Side-chain replacements in a nanobody against a TfoX C-terminal domain

The target was a bacterial TfoX C-terminal domain-containing protein.

Target sequence: MRDKSAHLGSCIEKETAMLNIGPTSRTWLAEVGIATVEDLRRAGVVTVWRMVKERQPKATLNLLWGLEGAATGRDWRAIDTARKAELKQAALRM

Starting nanobody (the binder), numbered sequentially along the chain: DVQLVESGGGLVQPGGSLRLSCAASESLANIGAVAWYRQGPGEQRELVAVIIFNGVTSYADSVKGRFTISRDNAKNMVYLLMSNLRPEDTAVYYCNRDSSSPWGQGTQVTVSS

Predicted structure:
């Protein structure tokens, strides 16, 4: 399986499309004012997920994994189980 | 090392209003999120309200419609305006960055029936 990071042909593509984040989720992020990876990093992954979840009940933990991957430049499937547990606890403890 | 200092607590009657202040030790523009938390007697600390750098806010269900979080970057201040206060709002209130920063002293709010 090819490493998608090897296709870093344009930083613009990563900033506008956000790695791991599809069109529906980008619309939800726009509703809370998050347009770029830098916006996401600045606000915090857990905070952003929670703000989206509050407005969009259909948002799931899969979005949380996607946001973490986008913020760290990694495929969401590369996030290990321990890190997922930490994120889940932070997100749901609210 | 960013420090956030809470103030503005006090004794207030049910139905009353109070504004809490959170003073930042460095430029608030460089802080991505600021939140108010509270801890009532014998309870765990709970999130009350969040404001992020772009002004978007989020509230706990128990305070929606009664509390308003706001920020003033020029003054390096975050505020929590609490209206229509109830006895169950009695708690020590803390402001903090998103989640794992050290907690301050907090400011006591007491709503006396």
């Amino acid at each position: 399986m090819r490493d998608k990071s090897a296709h870093l042909g344009s930083c613009i593509e990563k900033e506008t499309a956000m790695l791991n984040i599809g069109p529906t989720s980008r619309t939800w992020l726009a509703e809370v004012g998050i347009a770029t990876v830098e916006d996401l990093r600045r606000a915090g992954v857990v905070t952003v997920w929670r703000m989206v979840k509050e407005r969009q009940p259909k948002a799931t933990l899969n979005l949380l994994w996607g946001l973490e991957g986008a913020a760290t430049g990694r495929d969401w499937r590369a996030i290990d189980t321990a890190r997922k547990a930490e994120l889940k606890q932070a997100a749901l403890r609210m | 090392d960013v420090q956030l200092v809470e103030s503005g607590g006090g004794l207030v009657q049910p139905g009353g209003s109070l504004r809490l202040s959170c003073a930042a030790s460095e430029s608030l523009a460089n802080i991505g999120a600021v939140a108010w938390y509270r801890q009532g007697p014998g309870e765990q600390r709970e999130l009350v309200a969040v404001i992020i750098f772009n002004g978007v806010t989020s509230y706990a269900d128990s305070v929606k419609g009664r509390f308003t979080i706001s920020r003033d970057n020029a003054k390096n201040m975050v505020y929590l305006l609490m209206s229509n206060l109830r006895p169950e709002d009695t708690a020590v209130y803390y402001c903090n960055r998103d989640s794992s920063s050290p907690w301050g002293q907090g400011t006591q709010v007491t709503v006396s029936s």

All structures and binding effects described here were predicted by a model, and experiments might show otherwise.

The first mutant, S99Q in the binder's CDR3, was superior to the starting design by the score and became the incumbent. Neither the serine nor the longer glutamine held a steady contact with the target, so the contacts left the gain unexplained.

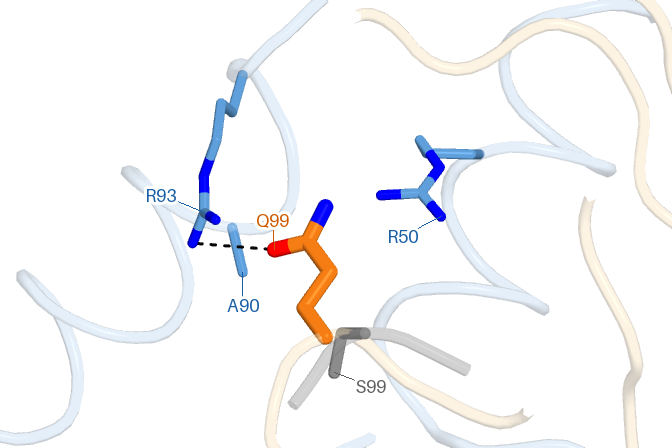
S99Q near target R50, A90 and R93, with the old side chain in gray, the new one in orange and target residues in blue. Only one of the repeated predictions is pictured each time, with dashes for its possible hydrogen bonds; some don't hold up in repeat predictions, and the text doesn't count them.

A33L, in CDR1, was far inferior by the score and was dropped. The alanine had grazed target R42, A43 and T47, whereas the leucine packed against T47 alone. A branched side chain may have been too bulky for a place so close to the target helix.

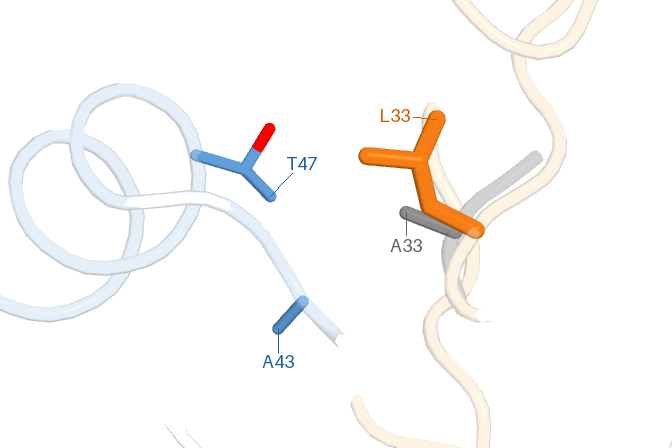
A33L with target A43 and T47.

The CDR2 pair V50T/N54P scored as inferior and was set aside. Threonine, like the valine before it, made only marginal contact with the target. Proline rested against target G33 but could not donate the hydrogen bond that asparagine had made to its backbone. Binder A33 gained packing on target A43, while binder F53 lost its packing on target D39, R42 and A43. That loss may have mattered, but it could not be assigned to either replacement.

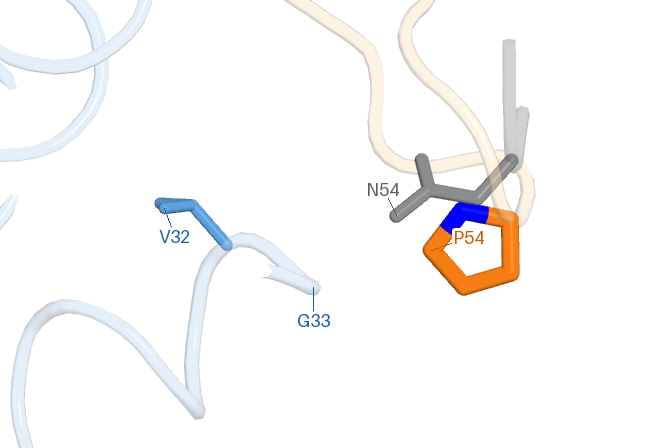
N54P with target V32 and G33.

With S58Q, also in CDR2, the score was about level, and the incumbent stayed. The serine had hydrogen-bonded to target E54; the glutamine bonded to the backbone of target M51 and packed against M51 and E54. Binder A33 and D98 gained packing on target T47, but binder L47 left target R50, binder T57 and Y59 lost backbone hydrogen bonds, and binder D61 came near the like charge of target E54. Gains and losses apparently cancelled.

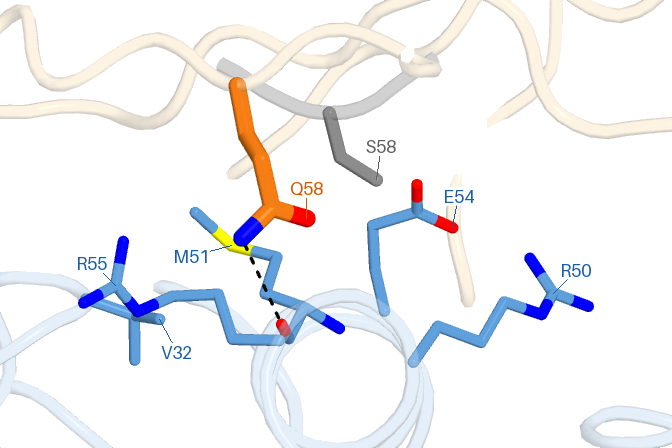
S58Q with target R50, M51, E54 and R55.

G32R in CDR1 proved far inferior by the score and was discarded. The glycine had lain lightly against target R42 and A43, and with arginine the complex could not be modelled with confidence. A long, positively charged side chain probably found little room there and may also have been repelled by R42.

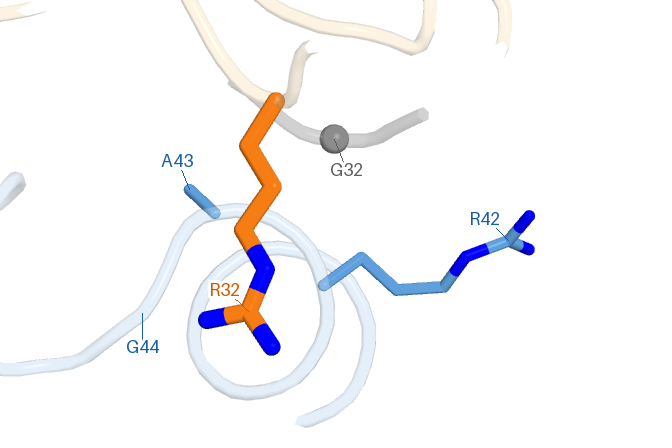
G32R with target R42, A43 and G44.

The score placed F53Y/S58Y, both in CDR2, far below the incumbent, which was retained. Binder F53 had packed against target I34, D39, R42 and A43, and binder S58 had hydrogen-bonded to target E54. The mutant had no reliable binding geometry. Either the added hydroxyl at 53 or the large ring at 58 could have been responsible.

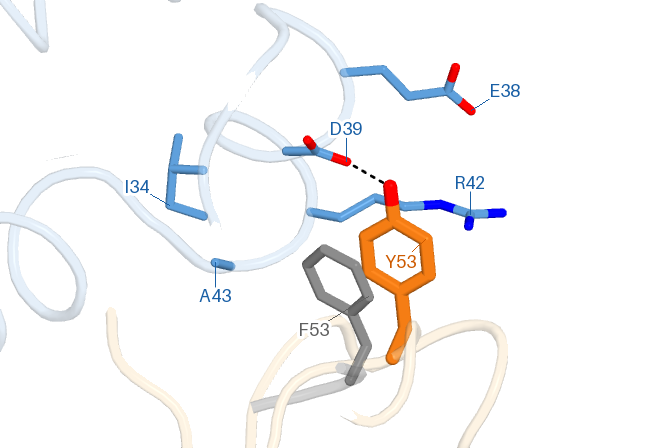
F53Y with target I34, D39, R42 and A43.

F53I alone was also far inferior by the score and was rejected. No dependable placement on the target emerged. Isoleucine is hydrophobic, but it is smaller than phenylalanine and branches near the backbone. The patch formed by target I34, D39, R42 and A43 therefore seemed to need a broad, flat ring as well as nonpolar character.

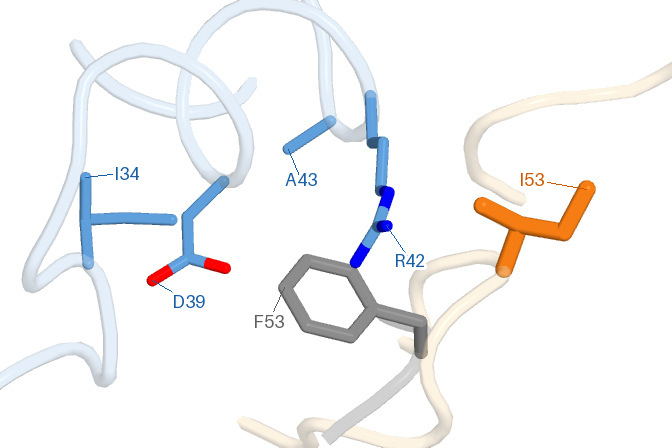
F53I with target I34, D39, R42 and A43.

V56N, in CDR2, gave an inferior score and was not kept. The valine had packed against target V32 and M51, and the asparagine retained only V32. A polar amide was probably a poor neighbour for these nonpolar side chains, which offered little to compensate for the water it displaced from around itself.

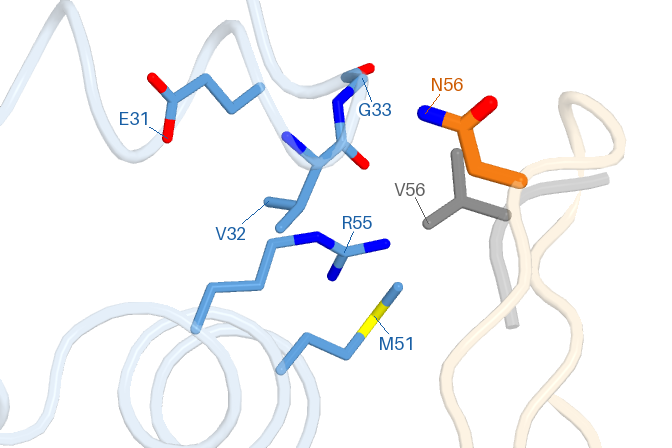
V56N with target V32, G33 and M51.

The CDR2 mutant F53L/Y59F was far inferior by the score, and neither replacement was carried forward. Binder F53 had covered the patch around target A43, and binder Y59 had made a backbone hydrogen bond to target E54; the mutant's position on the target was uncertain. Because a backbone bond does not require the tyrosine hydroxyl, loss of the ring at 53 was the likelier cause, although the pair did not isolate it.

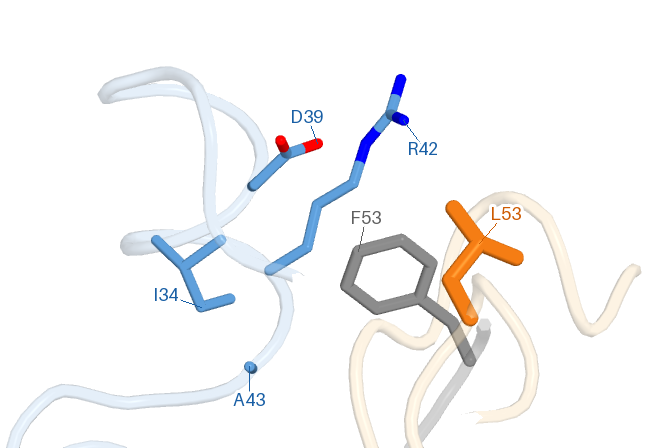
F53L with target I34, D39, R42 and A43.

F53H likewise ranked far inferior by the score and was abandoned. The histidine hydrogen-bonded to target D39 and packed against D39 and R42, but gave up phenylalanine's contacts with I34 and A43. Binder A33 and V50 gained packing on target A43 and M51, respectively, while binder S58, Y59 and K64 lost contacts with target E54. A smaller, polar ring apparently could not replace the nonpolar coverage, even with a new hydrogen bond.

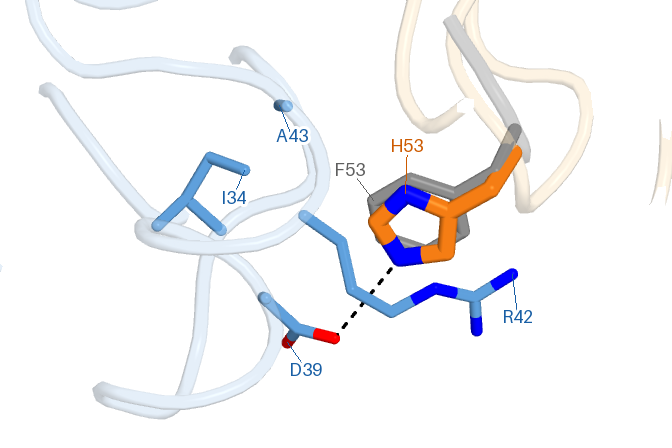
F53H with target I34, D39, R42 and A43.

N54T left the score essentially unchanged and did not displace the incumbent. Threonine packed against target G33 in place of asparagine's hydrogen bond to that backbone. Binder V50 gained packing on target M51, while binder L47 and Y59 lost contacts with target R50 and E54, respectively. The bond to G33 thus appeared dispensable when a suitable side chain still touched the target loop.

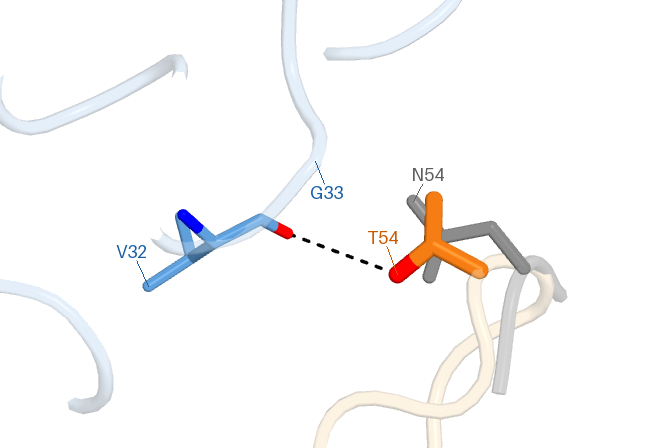
N54T with target V32 and G33.

By the score, V50I was superior, and it joined S99Q in the incumbent. The valine had only brushed target T47, whereas isoleucine, one carbon larger, packed against target M51. Binder framework residue Y37 also met target M94. The gain came despite the loss of hydrogen bonds from binder S58 and Y59 to target E54, suggesting that filling the space beside the methionine was worth more than those polar contacts.

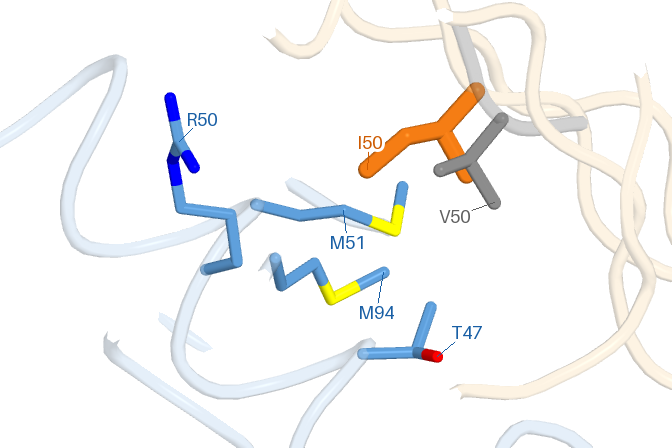
V50I with target T47, R50, M51 and M94.

A29S, in CDR1, was about equivalent by the score, so the alanine was kept. Both residues hydrogen-bonded to target R42 through their backbone, which plausibly made a small side-chain change unimportant. New packing between binder L47 and target M94 brought no clear benefit.

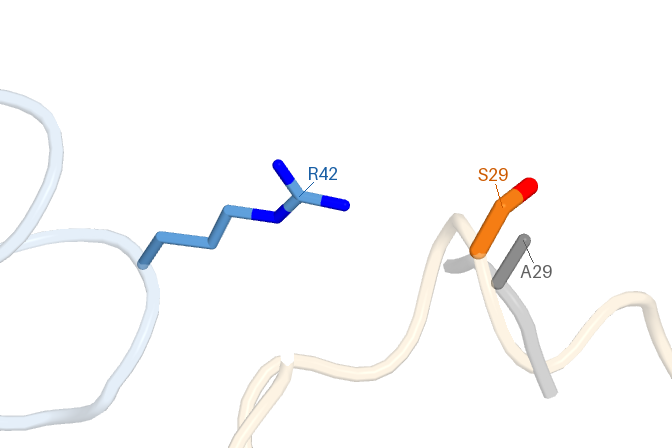
A29S with target R42.

V56A/S58M was superior by the score, and both replacements entered the incumbent. The valine had packed against target V32, while the alanine only skimmed V32, G33 and M51. At binder position 58, serine had by then been packing against target M51, and methionine extended this contact to E54. Binder L47 also gained packing on target M94. A flexible, nonpolar side chain could suit both M51 and the carbon atoms of E54, and alanine may have made room for it, but neither replacement was tested alone.

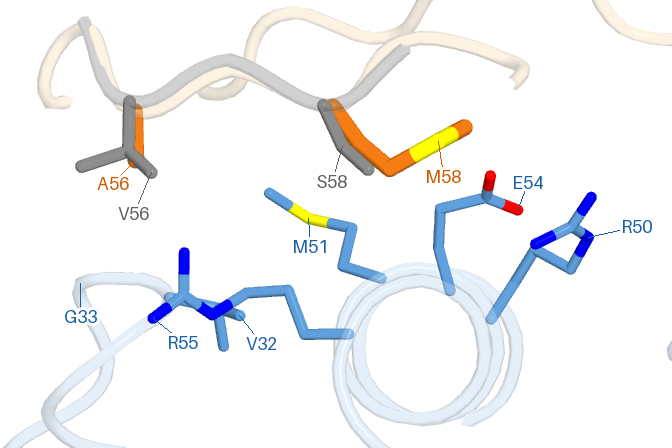
V56A/S58M with target V32, G33, M51 and E54.

G32S was inferior by the score and was not adopted. Where glycine had made only slight contact, serine packed against target R42 and hydrogen-bonded to its backbone, and binder Q99 gained packing on target A90. However, binder A29 lost its backbone bond to R42, and binder L47 lost target M94. Together with G32R, this suggested that even a small side chain disturbed the fit of CDR1, whether by crowding or by restricting the backbone.

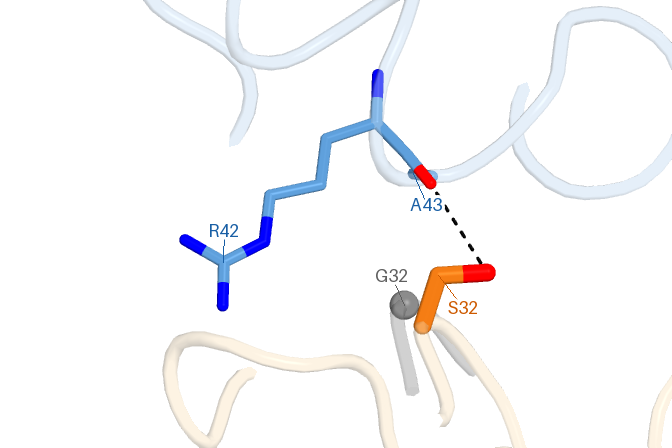
G32S with target R42 and A43.

The score for N54G was far inferior, and the asparagine was retained. Glycine lost the hydrogen bond to target G33 and made no lasting contact in its place. Binder F53, A56 and T57 gained contacts with target I34, V32 and R55, respectively, while binder L47 lost target R50 and binder D61 moved away from the like charge of target E54. Since threonine had been tolerated, the penalty may have come from removing the side chain altogether and loosening the turn beside binder F53.

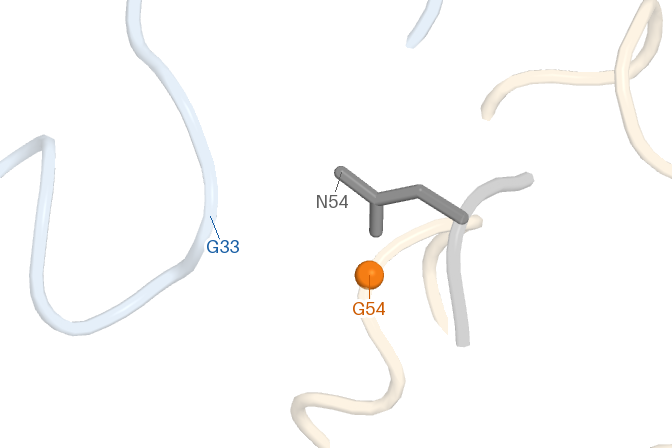
N54G with target G33.

The reversion I50V was far inferior by the score, so the isoleucine stayed. Its packing against target T47 and M51 dwindled to glancing contact with valine, and binder L47 lost both target R50 and M94. This supported the inference that the extra carbon filled a gap and helped to seat the neighbouring framework.

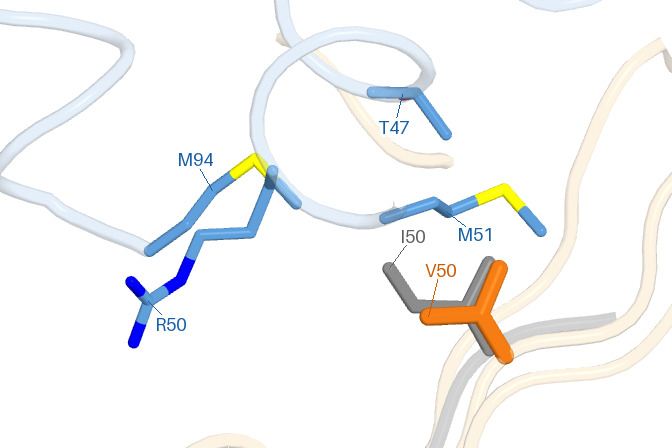
I50V with target T47, R50, M51 and M94.

I52V, in CDR2, was far inferior by the score and was discarded. Isoleucine had spanned target A43 and M51, whereas valine reached only M51. Binder W103 took over from binder L47 in packing against target M94. The shorter side chain probably left a void between two nonpolar parts of the target.

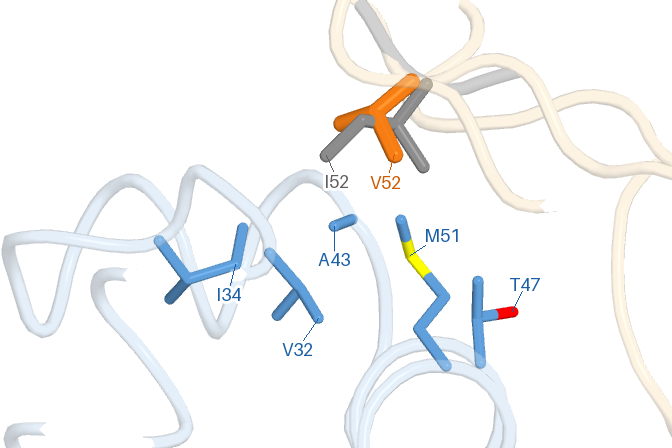
I52V with target I34, A43, T47 and M51.

The best design overall carried V50I/V56A/S58M/S99Q. It was far superior to the starting nanobody by the score, and its interface was predicted with confidence. In this complex, binder Q99 packed against target R93 and hydrogen-bonded to its backbone, contacts not seen when it was introduced.

Final sequence: DVQLVESGGGLVQPGGSLRLSCAASESLANIGAVAWYRQGPGEQRELVAIIIFNGATMYADSVKGRFTISRDNAKNMVYLLMSNLRPEDTAVYYCNRDQSSPWGQGTQVTVSS

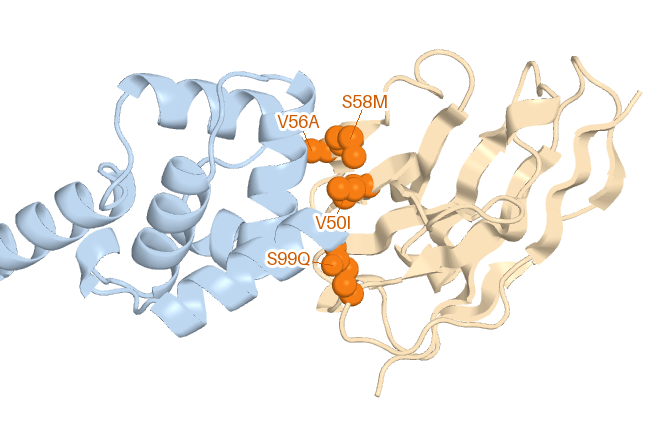
The whole final complex, with the target in pale blue, the binder in pale orange and the side chains that differ from the start as orange spheres.

The predictions favored a closely fitted, nonpolar CDR2. At binder position 53 they favored phenylalanine, lying against target D39, R42 and A43, and every mutant that replaced it was far inferior. At 50 and 52 they preferred isoleucine to valine, to cover target A43, T47 and M51. Methionine at 58, against target M51 and E54, was favored in combination with alanine at 56. Position 54 did best with asparagine or threonine beside target G33, and glutamine was preferred to serine at 99. Binder L47 on target R50 and M94, and the backbone of binder A29 on target R42, supported the edges of the modelled interface.

The predictions disfavored a side chain at binder position 32, leucine's bulk at 33, glycine at 54 and a polar amide at 56. They also gave little reason to trade nonpolar fit for hydrogen bonds, since the new bonds made by binder H53, Q58 and S32 all came without an improvement in predicted binding.